# Supplementary Note: Substitutions in an Antibody Fv Against a PadR Family Transcriptional Regulator

The surface addressed here poses a mixed chemical problem. Several acidic side chains stand close to small greasy patches, so a binder must answer negative charge and still bury hydrophobic surface. The target is a PadR family transcriptional regulator from Halobacteria, possibly one domain of it; PadR proteins are DNA-binding regulators of transcription. The binder is an antibody Fv, a paired VH and VL.

All structures and binding outcomes below are computed, and none has been measured.

Target: MFELTGFQRDLLYVIASLDRPSGQAVKELFEEDVGEVNHGRLYPNLDTLVNRSLVSKGQLDRRTNYYEITEEGLELLRERRAWENRMVEFLD

Starting design: VH: QVQLVQSEAEVKKPGSSVKVSCKASGGTSDHYITSWVRQAPGQGLEWMGGIYPNNGETNYAQKFQGRVTITADKSTSTAYMELSSLRSEDTAVYYCARHFKLKRSWSGVRFIYWGQGTLVTVSS VL: DIQMTQSPSSLSASVGDRVTITCRASQSIGSYLNWYQQKPGKAPKLLIYAASSLQSGVPSRFSGSGSGTDFTLTISSLQPEDFATYYCQQYYIYPWTFGQGTKVEIK

Folding the sequences together gives this model.
């Protein structure tokens, strides 16, 4: 359930926040808030999220893929937030 | 790294129109909203409106509704702001600024990237 | 429209002073508030977002607090490069609106 790396979880949040983003859009928003990421780190981790059925992958055109969070991915994020709220309730 | 470069300063006569451009480089425009903010000499900042280029959706401040038209060209990563029926009180520096468009919301974002500003002077 | 009212409109201060600028919204905006710094001839620079979050690359002497309708920007020890005009901005509901600005001048 919480087996993702911090990086993979951050990617999942970024994907969920955008409307069918390309990998480049995911990269740009991630870099704005979290930190630099190169192509060689980004795409293998996007593939991991797809392989775990947390993200689906489709084609915008013949050259560009898009990503979309699945219901399984959304449920993982809901569970993570609930867990975080219990662990650090005092931050409210 | 996103950079926003605006068109050069313009001097216009009352009653005419001005079209200011804002070209993005160093990033994607897929999920950005481009907004326009103006500042009259010695005055504060005033948001005019913005555009989401992916679907052409625009929002305008009511004060400018009917006089401002904001457009975008995705292929050139360029946004445009056209202000018509110019008056002397439209003399200002016009800035473009960008923020990410989050799913189903224009709120919850911040302006990190700003253009250099374009001075539009309206005089007889 | 949500009106944003800053106080004071201007102030004079010395290097090393603690400076406090307030911003009041005409209705609750939660924590959807940014603070910007602007120097003459330059575009605004984001300092604080979400009322209290420090933007990357901004010195830690800047801090923000508040929620709802009342917000504060604090500069804990004013530096020579901090003489500028400061703006709050709500991003809760369109049209996004700015405060009228607070000019911080050298005493």
């Amino acid at each position: 359930m919480f087996e993702l790396t911090g990086f993979q979880r951050d990617l999942l949040y970024v994907i969920a926040s955008l409307d069918r983003p390309s990998g480049q859009a995911v990269k740009e928003l991630f870099e704005e808030d979290v930190g630099e990421v190169n192509h060689g780190r980004l795409y293998p981790n996007l593939d991991t999220l797809v392989n775990r059925s947390l993200v689906s992958k489709g084609q915008l055109d013949r050259r560009t893929n898009y990503y979309e969070i699945t219901e399984e991915g959304l449920e993982l994020l809901r569970e993570r937030r609930a867990w975080e709220n219990r662990m650090v309730e005092f931050l409210d | 790294q996103v950079q926003l470069v605006q068109s050069e300063a313009e001097v216009k006569k009352p009653g005419s129109s001005v079209k200011v451009s804002c070209k993005a480089s160093g990033g994607t425009s897929d999920h950005y909203i481009t907004s326009w903010v103006r500042q009259a000499p010695g005055q504060g900042l005033e948001w005019m409106g913005g555009i989401y280029p992916n679907n052409g959706e625009t929002n305008y401040a009511q004060k400018f509704q009917g006089r401002v038209t904001i457009t975008a060209d995705k292929s050139t990563s360029t946004a445009y702001m056209e202000l018509s029926s110019l008056r002397s009180e439209d003399t200002a520096v016009y800035y473009c600024a960008r923020h990410f468009k989050l799913k189903r919301s224009w709120s919850g974002v911040r302006f990190i990237y700003w253009g250099q500003g374009t001075l539009v002077t309206v005089s007889s | 429209d949500i009106q944003m009212t800053q106080s004071p409109s201007s102030l004079s201060a010395s290097v090393g002073d603690r400076v406090t600028i307030t911003c009041r919204a005409s209705q609750s905006i939660g924590s959807y508030l940014n603070w910007y710094q602007q120097k003459p001839g330059k575009a605004p620079k984001l300092l604080i977002y979400a009322a209290s979050s420090l933007q990357s690359g901004v010195p830690s002497r800047f801090s923000g607090s508040g929620s709802g309708t009342d917000f504060t920007l604090t500069i804990s020890s004013l530096q020579p490069e901090d003489f500028a005009t400061y703006y709050c901005q709500q991003y809760y509901i369109y049209p996004w609106t700015f405060g009228q600005g607070t000019k911080v001048e050298i005493k």

Binder residues carry the prefix H: or L: for the heavy or light chain, and target residues carry none. Numbering runs sequentially along each chain, not by an antibody scheme.

In the starting model the heavy chain does most of the work. In CDR-H1, H:Thr28 sits against Gln24 and Glu28, and H:His31 lies over Leu18, Pro21 and Ala25. In CDR-H3, H:Phe100 covers Glu28, Leu29 and Glu32, H:Lys103 pairs backbone to backbone with Ser17, and H:Arg110 forms a salt bridge with Asp33. H:Ile112 and H:Tyr113 rest on Glu32. Each mutant below is compared with the current lead, which at first is this starting design.

## H:Phe100Tyr

Following H:Phe100Tyr, the target is predicted to be bound worse than by the current lead, which stays unchanged. The residue lies in CDR-H3, where the phenylalanine ring packs against Glu28, Leu29 and Glu32. With tyrosine, the model no longer settles on a reliable placement, so the new contacts cannot be read. A plausible reason is that the added hydroxyl suits a partly greasy contact poorly.

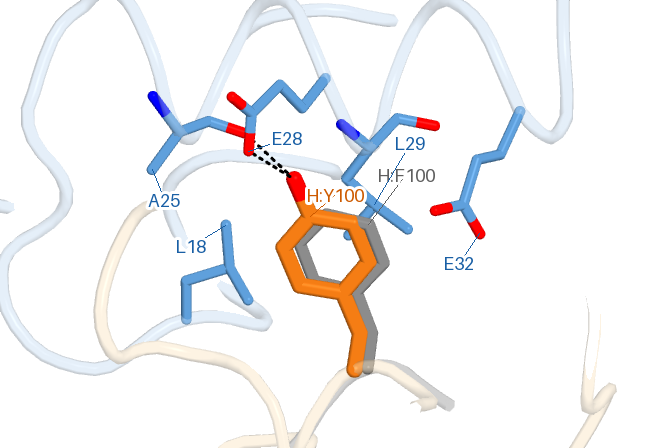
H:Phe100Tyr, with the old side chain in gray, the new one in orange and target residues Leu18, Ala25, Glu28, Leu29 and Glu32 in blue. The close-ups each come from a single predicted structure, whose polar contacts are dashed; only those that persist from model to model count as bonds in the text.

## H:Leu102Val

Here H:Leu102Val is predicted to lower binding, and the current lead is kept. The CDR-H3 leucine makes only light contact with Ser17, Leu18 and Leu29. The valine mutant has no dependable modelled pose, so its own contacts remain unknown. Valine is equally nonpolar but shorter, and lost reach toward this patch is the likeliest simple explanation.

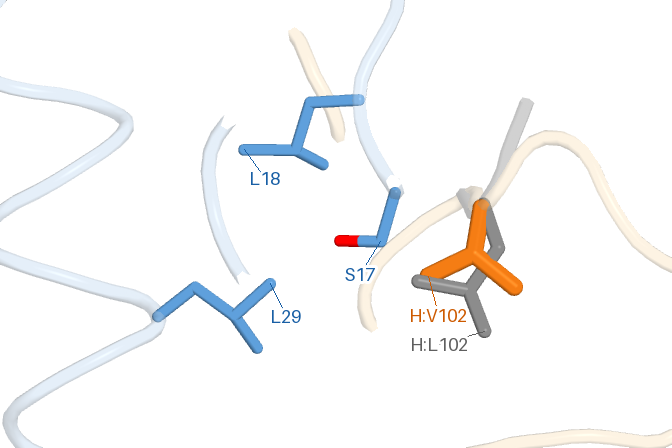
H:Leu102Val beside target residues Ser17, Leu18 and Leu29.

## H:Asp30Glu

Due to H:Asp30Glu, the interaction is expected to be undisturbed; the mutant performs about as well as the current lead and does not replace it. The CDR-H1 aspartate merely grazes Ser22, and the glutamate holds no lasting contact. H:His31 also loses its side-chain hydrogen bond to the backbone of Asp19. The substitution preserves the negative charge at a position that contributes little, which may be why so little changes.

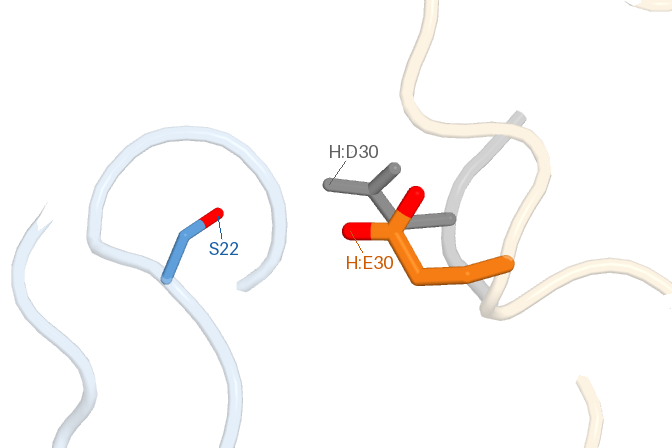
H:Asp30Glu near target residue Ser22.

## H:His31Tyr with H:Tyr113Arg

Following H:His31Tyr and H:Tyr113Arg together, the target is predicted to be bound about as well as by the current lead, which remains in place. In CDR-H1, histidine covers Leu18, Pro21 and Ala25 and hydrogen-bonds to the backbone of Asp19. Tyrosine keeps Pro21 and Ala25 and bonds instead to the backbone of Arg20 and Ser22. In CDR-H3, arginine gives up the contact that H:Tyr113 had with Glu32.

Elsewhere, H:Thr28 reaches Ala25, H:Tyr32 hydrogen-bonds to Glu28, and H:Phe100 extends to Leu18. These gains may offset the losses, but the pair does not show what either substitution does alone.

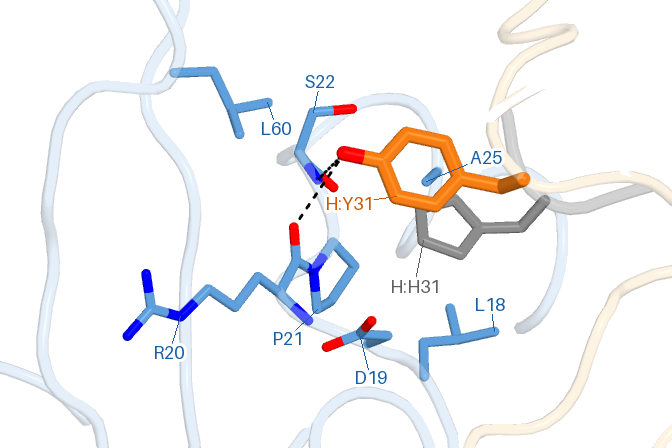
H:His31Tyr among target residues including Leu18, Asp19, Arg20, Pro21, Ser22 and Ala25.

## H:Phe100Asn

Here H:Phe100Asn is predicted to lower binding, so the current lead stands. This replaces the same CDR-H3 ring that lies over Glu28, Leu29 and Glu32, now with a small, polar amide. The mutant's pose is too uncertain to interpret. Asparagine has neither the aromatic surface nor the nonpolar character of phenylalanine, and that loss probably matters beside Leu29.

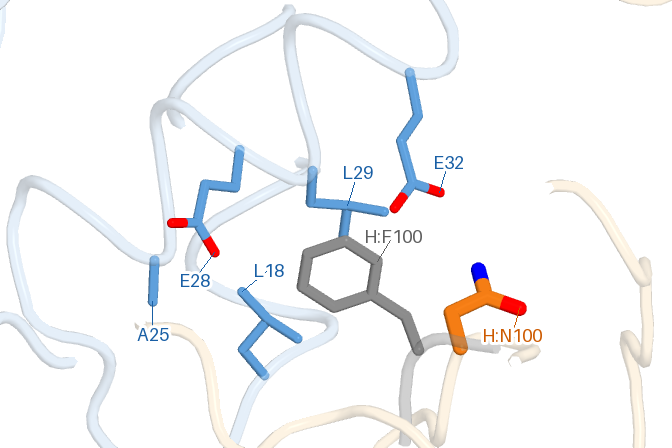
H:Phe100Asn facing target residues Leu18, Ala25, Glu28, Leu29 and Glu32.

## H:Gly27Asn with H:Leu102Tyr

Due to H:Gly27Asn and H:Leu102Tyr together, the interaction is predicted to be undisturbed, roughly level with the current lead, which is retained. In CDR-H1, glycine only brushes Glu28, whereas asparagine forms a backbone hydrogen bond to Gln24. In CDR-H3, tyrosine rests firmly on Ser17 and Leu29, where leucine made light contact.

H:Ser29 gains a hydrogen bond to Glu28 while H:Thr28 loses its backbone bond to the same residue. Tyrosine's larger surface may let it stand in for leucine, although the companion substitution leaves this unproven.

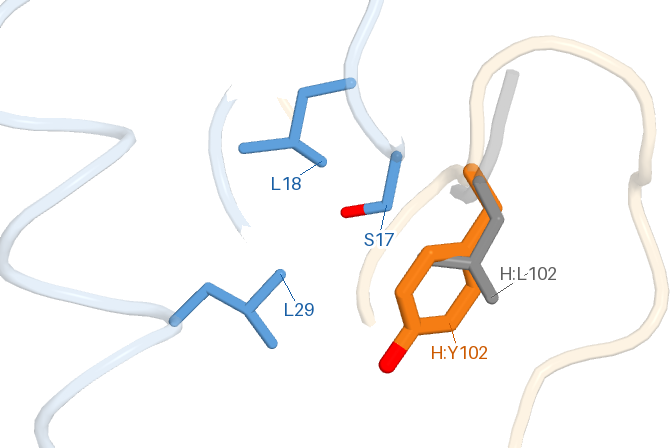
H:Leu102Tyr against target residues Ser17, Leu18 and Leu29.

## L:Gly30Ser

Following L:Gly30Ser, the target is predicted to be bound about as well as by the current lead, which carries on unaltered. This CDR-L1 position has no lasting contact with the target as glycine, and none as serine. A small polar side chain added away from the interface would be expected to change little.

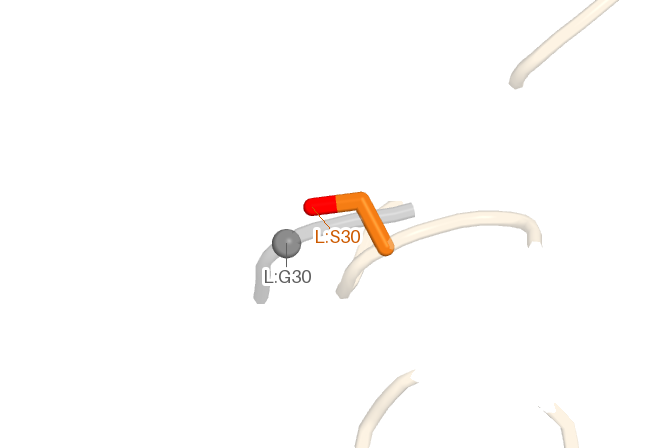
L:Gly30Ser, with no target residue close enough to be drawn.

## L:Ser56Val

Here L:Ser56Val is predicted to raise binding, and the mutant becomes the new current lead. In CDR-L2, serine makes no steady contact, while valine rests against Gly35 in a target loop. Nearby, L:Tyr49 gains a hydrogen bond to Asp33 and L:Gln55 gains one from its side chain to the backbone of Glu32. H:Phe100 also reaches Leu18. The nonpolar valine probably finds useful surface that the smaller, polar serine does not.

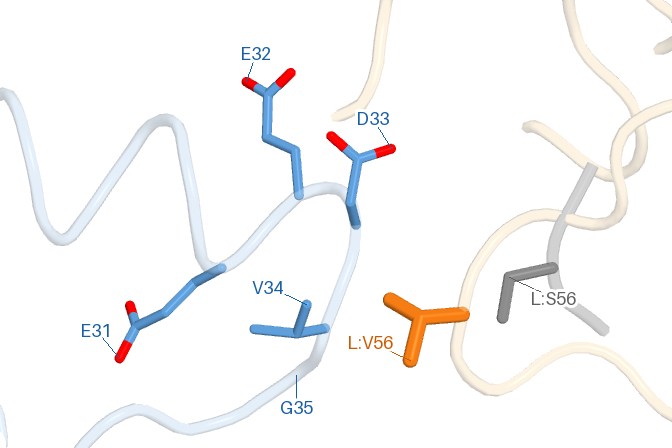
L:Ser56Val near target residues Glu31, Glu32, Asp33, Val34 and Gly35.

## H:Gly26Glu with H:Arg110Leu

Due to H:Gly26Glu and H:Arg110Leu together, the interaction is predicted to be greatly undermined, and the current lead is kept. The CDR-H1 glycine has no steady contact. In CDR-H3, H:Arg110 forms salt bridges with Glu32 and Asp33 and hydrogen-bonds to the backbone of Glu32.

Neither new side chain has a trustworthy modelled position. Losing a positive charge and adding a negative one are both unfavorable prospects beside an acidic surface. The pair cannot divide the damage between them.

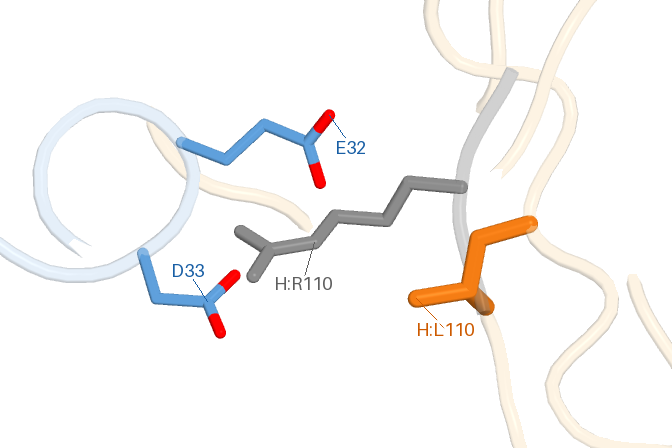
H:Arg110Leu beside target residues Glu32 and Asp33.

## H:Gly27Arg with L:Val56Arg

Following H:Gly27Arg and L:Val56Arg together, the target is predicted to be bound about as well as by the current lead, which is not replaced. In CDR-H1, arginine only skims Gln24 and Glu28, little more than glycine did. In CDR-L2, the new arginine lies along Val34 and Gly35, where valine touched Gly35 alone.

H:Ser29 gains a hydrogen bond to Glu28, but L:Gln55 loses its bond to the backbone of Glu32. Although the region is acidic, neither arginine forms a salt bridge in the model, which may be why the added charge brings no net benefit.

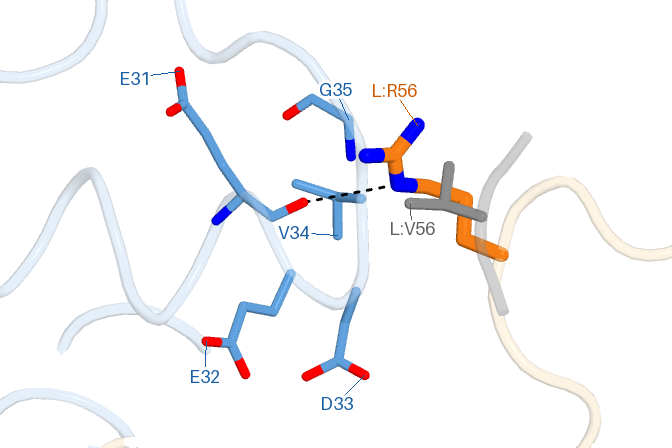
L:Val56Arg near target residues Glu31, Glu32, Asp33, Val34 and Gly35.

## H:Gly108Asn

Here H:Gly108Asn is predicted to raise binding by a large margin, and the mutant becomes the current lead. Glycine at this CDR-H3 position has no steady contact with the target. Asparagine forms a hydrogen bond to Glu32, and H:His31 now also rests on Asp19. The simplest inference is that a polar amide gives the acidic Glu32 a partner that glycine, with no side chain, cannot provide.

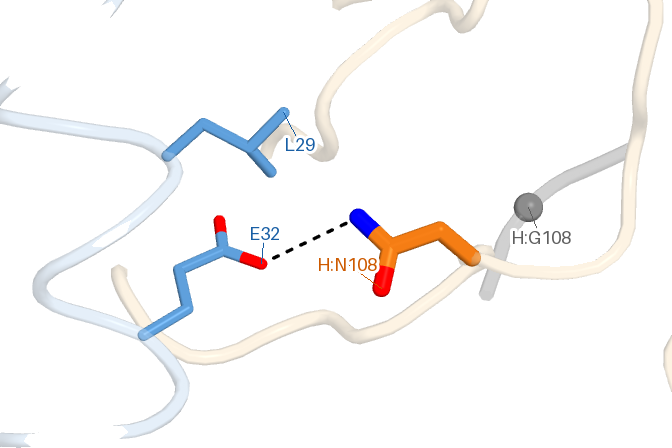
H:Gly108Asn near target residues Leu29 and Glu32, with the old binder laid onto the new pose.

## H:Ser29Phe with H:Lys101Leu

Due to H:Ser29Phe and H:Lys101Leu together, the interaction is predicted to be undermined, so the current lead is retained. The CDR-H1 phenylalanine makes no steady contact, as was true of serine. In CDR-H3, leucine grazes Leu18 just as lysine did.

H:Val2 gains contact with Glu28 and H:Lys103 gains a hydrogen bond to the backbone of Ala16, while H:His31 leaves Leu18. Removing a positive charge near an acidic target may contribute, but the listed contacts do not settle the matter.

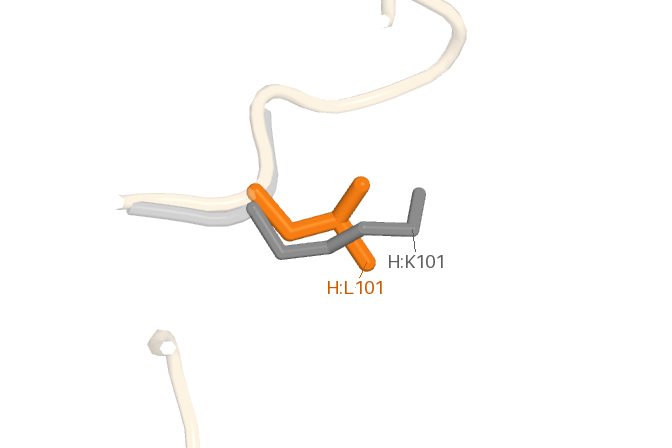
H:Lys101Leu, with no target residue close enough to be drawn.

## H:Ser29Phe with H:Pro53Thr

Following H:Ser29Phe and H:Pro53Thr together, the target is predicted to be bound better than by the current lead, and this mutant takes over that role. Neither the CDR-H1 phenylalanine nor the CDR-H2 threonine touches the target steadily; nor did the residues they replace.

The visible changes are indirect: H:Val2 packs against Glu28, and H:Thr28 gains both packing and a side-chain hydrogen bond there. The new residues may act by adjusting the binder's own loops, but the contacts cannot say which one matters.

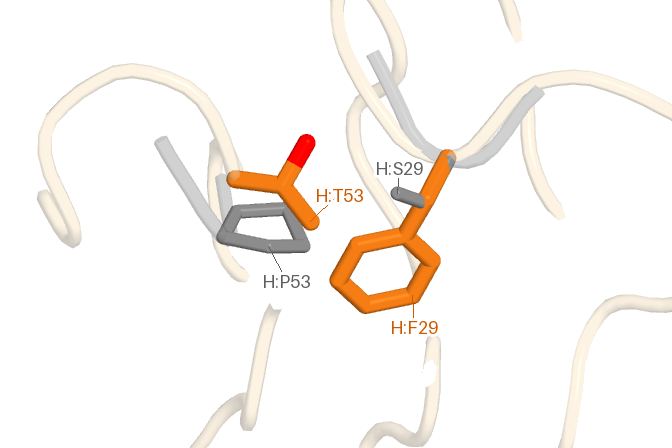
H:Ser29Phe and H:Pro53Thr, with no target residue close enough to be drawn.

## L:Tyr32Phe

Here L:Tyr32Phe is predicted to keep binding steady, and the current lead does not change. This CDR-L1 residue has no lasting target contact in either form. L:Val56 additionally settles against Asp33, with no clear effect on the outcome. The substitution removes a hydroxyl but keeps the ring, a modest change at a position away from the target.

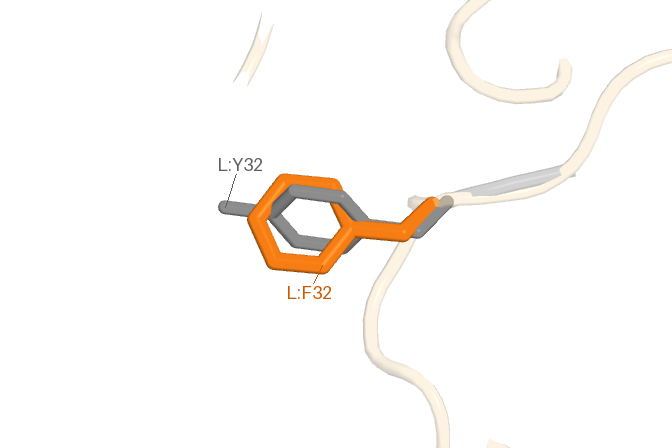
L:Tyr32Phe, with no target residue close enough to be drawn.

## H:Phe100Asn, in the Updated Lead

Due to H:Phe100Asn in this background, the interaction is predicted to be severely undermined, and the current lead is kept. The phenylalanine now covers Leu18, Glu28, Leu29 and Glu32. Asparagine retains only Leu29 and adds a hydrogen bond to Glu32. Contacts from H:Val2 to Glu28 and from L:Val56 to Gly35 also disappear. One new polar bond apparently does not repay the loss of broad aromatic packing.

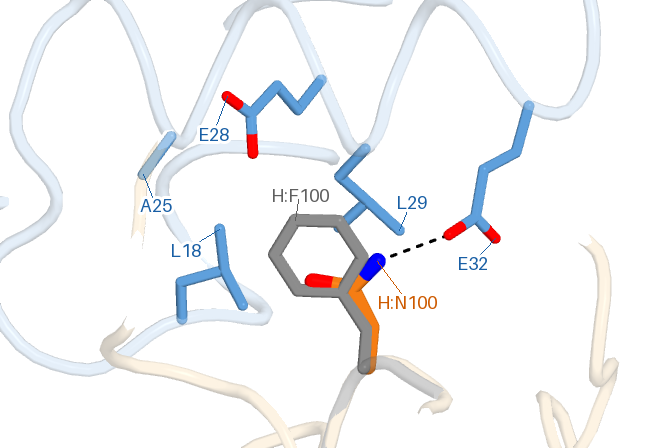
H:Phe100Asn in the updated lead, with target residues Leu18, Ala25, Glu28, Leu29 and Glu32.

## H:Phe100Tyr, in the Updated Lead

Following H:Phe100Tyr in this background, the target is predicted to be bound far worse than by the current lead, which is unchanged. Tyrosine still packs against Leu18, Glu28 and Leu29, and it gains hydrogen bonds to Glu28 and to the backbone of Ala25. It loses Glu32, however, while H:Arg98 loses its salt bridge with Glu28 and H:Val2 its contact there. The added hydroxyl may disturb this charged neighborhood, though the contacts do not fully explain so large a drop.

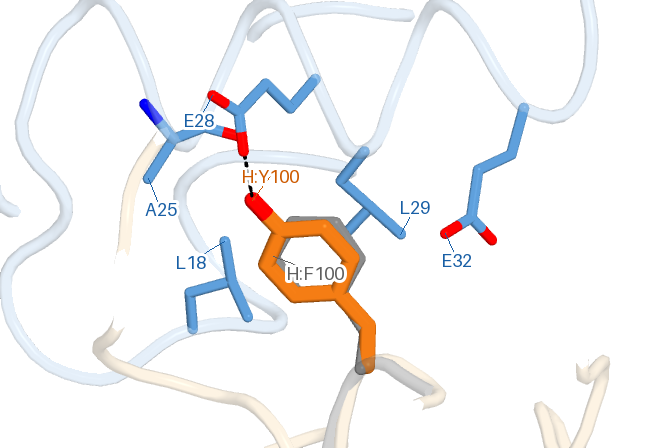
H:Phe100Tyr in the updated lead, with target residues Leu18, Ala25, Glu28, Leu29 and Glu32.

## H:Tyr32Leu

Here H:Tyr32Leu is predicted to keep binding steady, leaving the current lead in place. The CDR-H1 tyrosine hydrogen-bonds to Glu28; leucine cannot, and it makes no steady contact. H:Val2 also leaves Glu28, and H:Thr28 loses its packing on Gln24 and its side-chain bond to Glu28. So many losses without a predicted penalty are not explained by the contacts, although they hint that this cluster around Glu28 is partly dispensable.

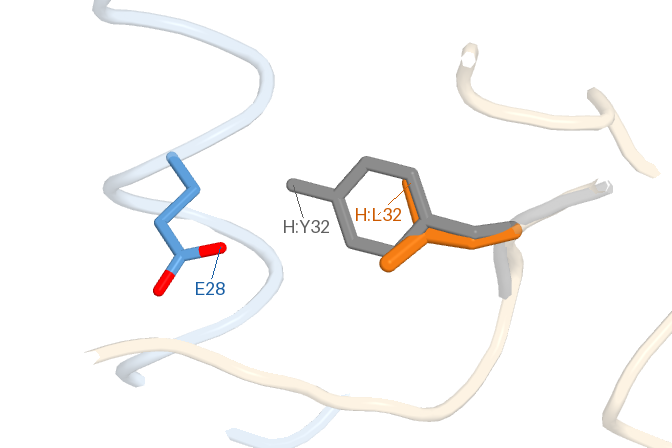
H:Tyr32Leu near target residue Glu28.

## The Final Design

The best design overall is the current lead from H:Ser29Phe with H:Pro53Thr, which also carries L:Ser56Val and H:Gly108Asn. It is predicted to bind far better than the starting design, and its modelled interface is confident.

Final design: VH: QVQLVQSEAEVKKPGSSVKVSCKASGGTFDHYITSWVRQAPGQGLEWMGGIYTNNGETNYAQKFQGRVTITADKSTSTAYMELSSLRSEDTAVYYCARHFKLKRSWSNVRFIYWGQGTLVTVSS VL: DIQMTQSPSSLSASVGDRVTITCRASQSIGSYLNWYQQKPGKAPKLLIYAASSLQVGVPSRFSGSGSGTDFTLTISSLQPEDFATYYCQQYYIYPWTFGQGTKVEIK

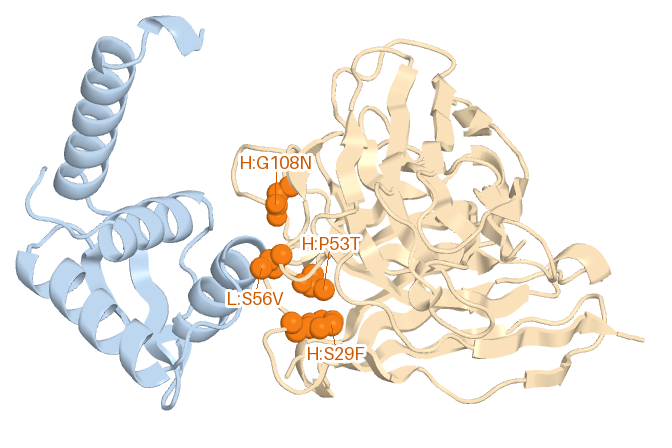
The whole final complex, with the target in pale blue, the binder in pale orange and the side chains that differ from the start as orange spheres.

## What This Target Wants from a Binder

The predictions favor a greasy aromatic anchor in CDR-H3, ringed by polar and positively charged partners for the acidic residues. H:100 is the clearest case: phenylalanine is preferred, and both tyrosine and asparagine are predicted to weaken binding in two backgrounds. At H:102, the models favor enough nonpolar or aromatic bulk to reach Leu29. Valine falls short, while tyrosine holds level in company with another substitution.

For the acidic stretch, asparagine at H:108 is strongly favored as a partner for Glu32. Arginine at H:110 answers Glu32 and Asp33, and its removal accompanies a large predicted loss, though H:Gly26Glu shares that result. At L:56, a small nonpolar valine is favored over serine; arginine there brings no clear gain, at least alongside H:Gly27Arg.

Other positions look more forgiving. H:30, H:32, L:30 and L:32 each accept the single substitution tried, and H:31 accepts tyrosine when paired with H:Tyr113Arg. Phenylalanine at H:29 depends on its company: it is favored with H:Pro53Thr but not with H:Lys101Leu, so its own value remains open.

The predictions therefore advise against placing polar groups at the H:100 anchor or shortening H:102. They also urge caution about giving up positive charge opposite the acidic residues. A new hydrogen bond alone is a poor guide, since H:Phe100Tyr gains two and is still predicted to bind far worse.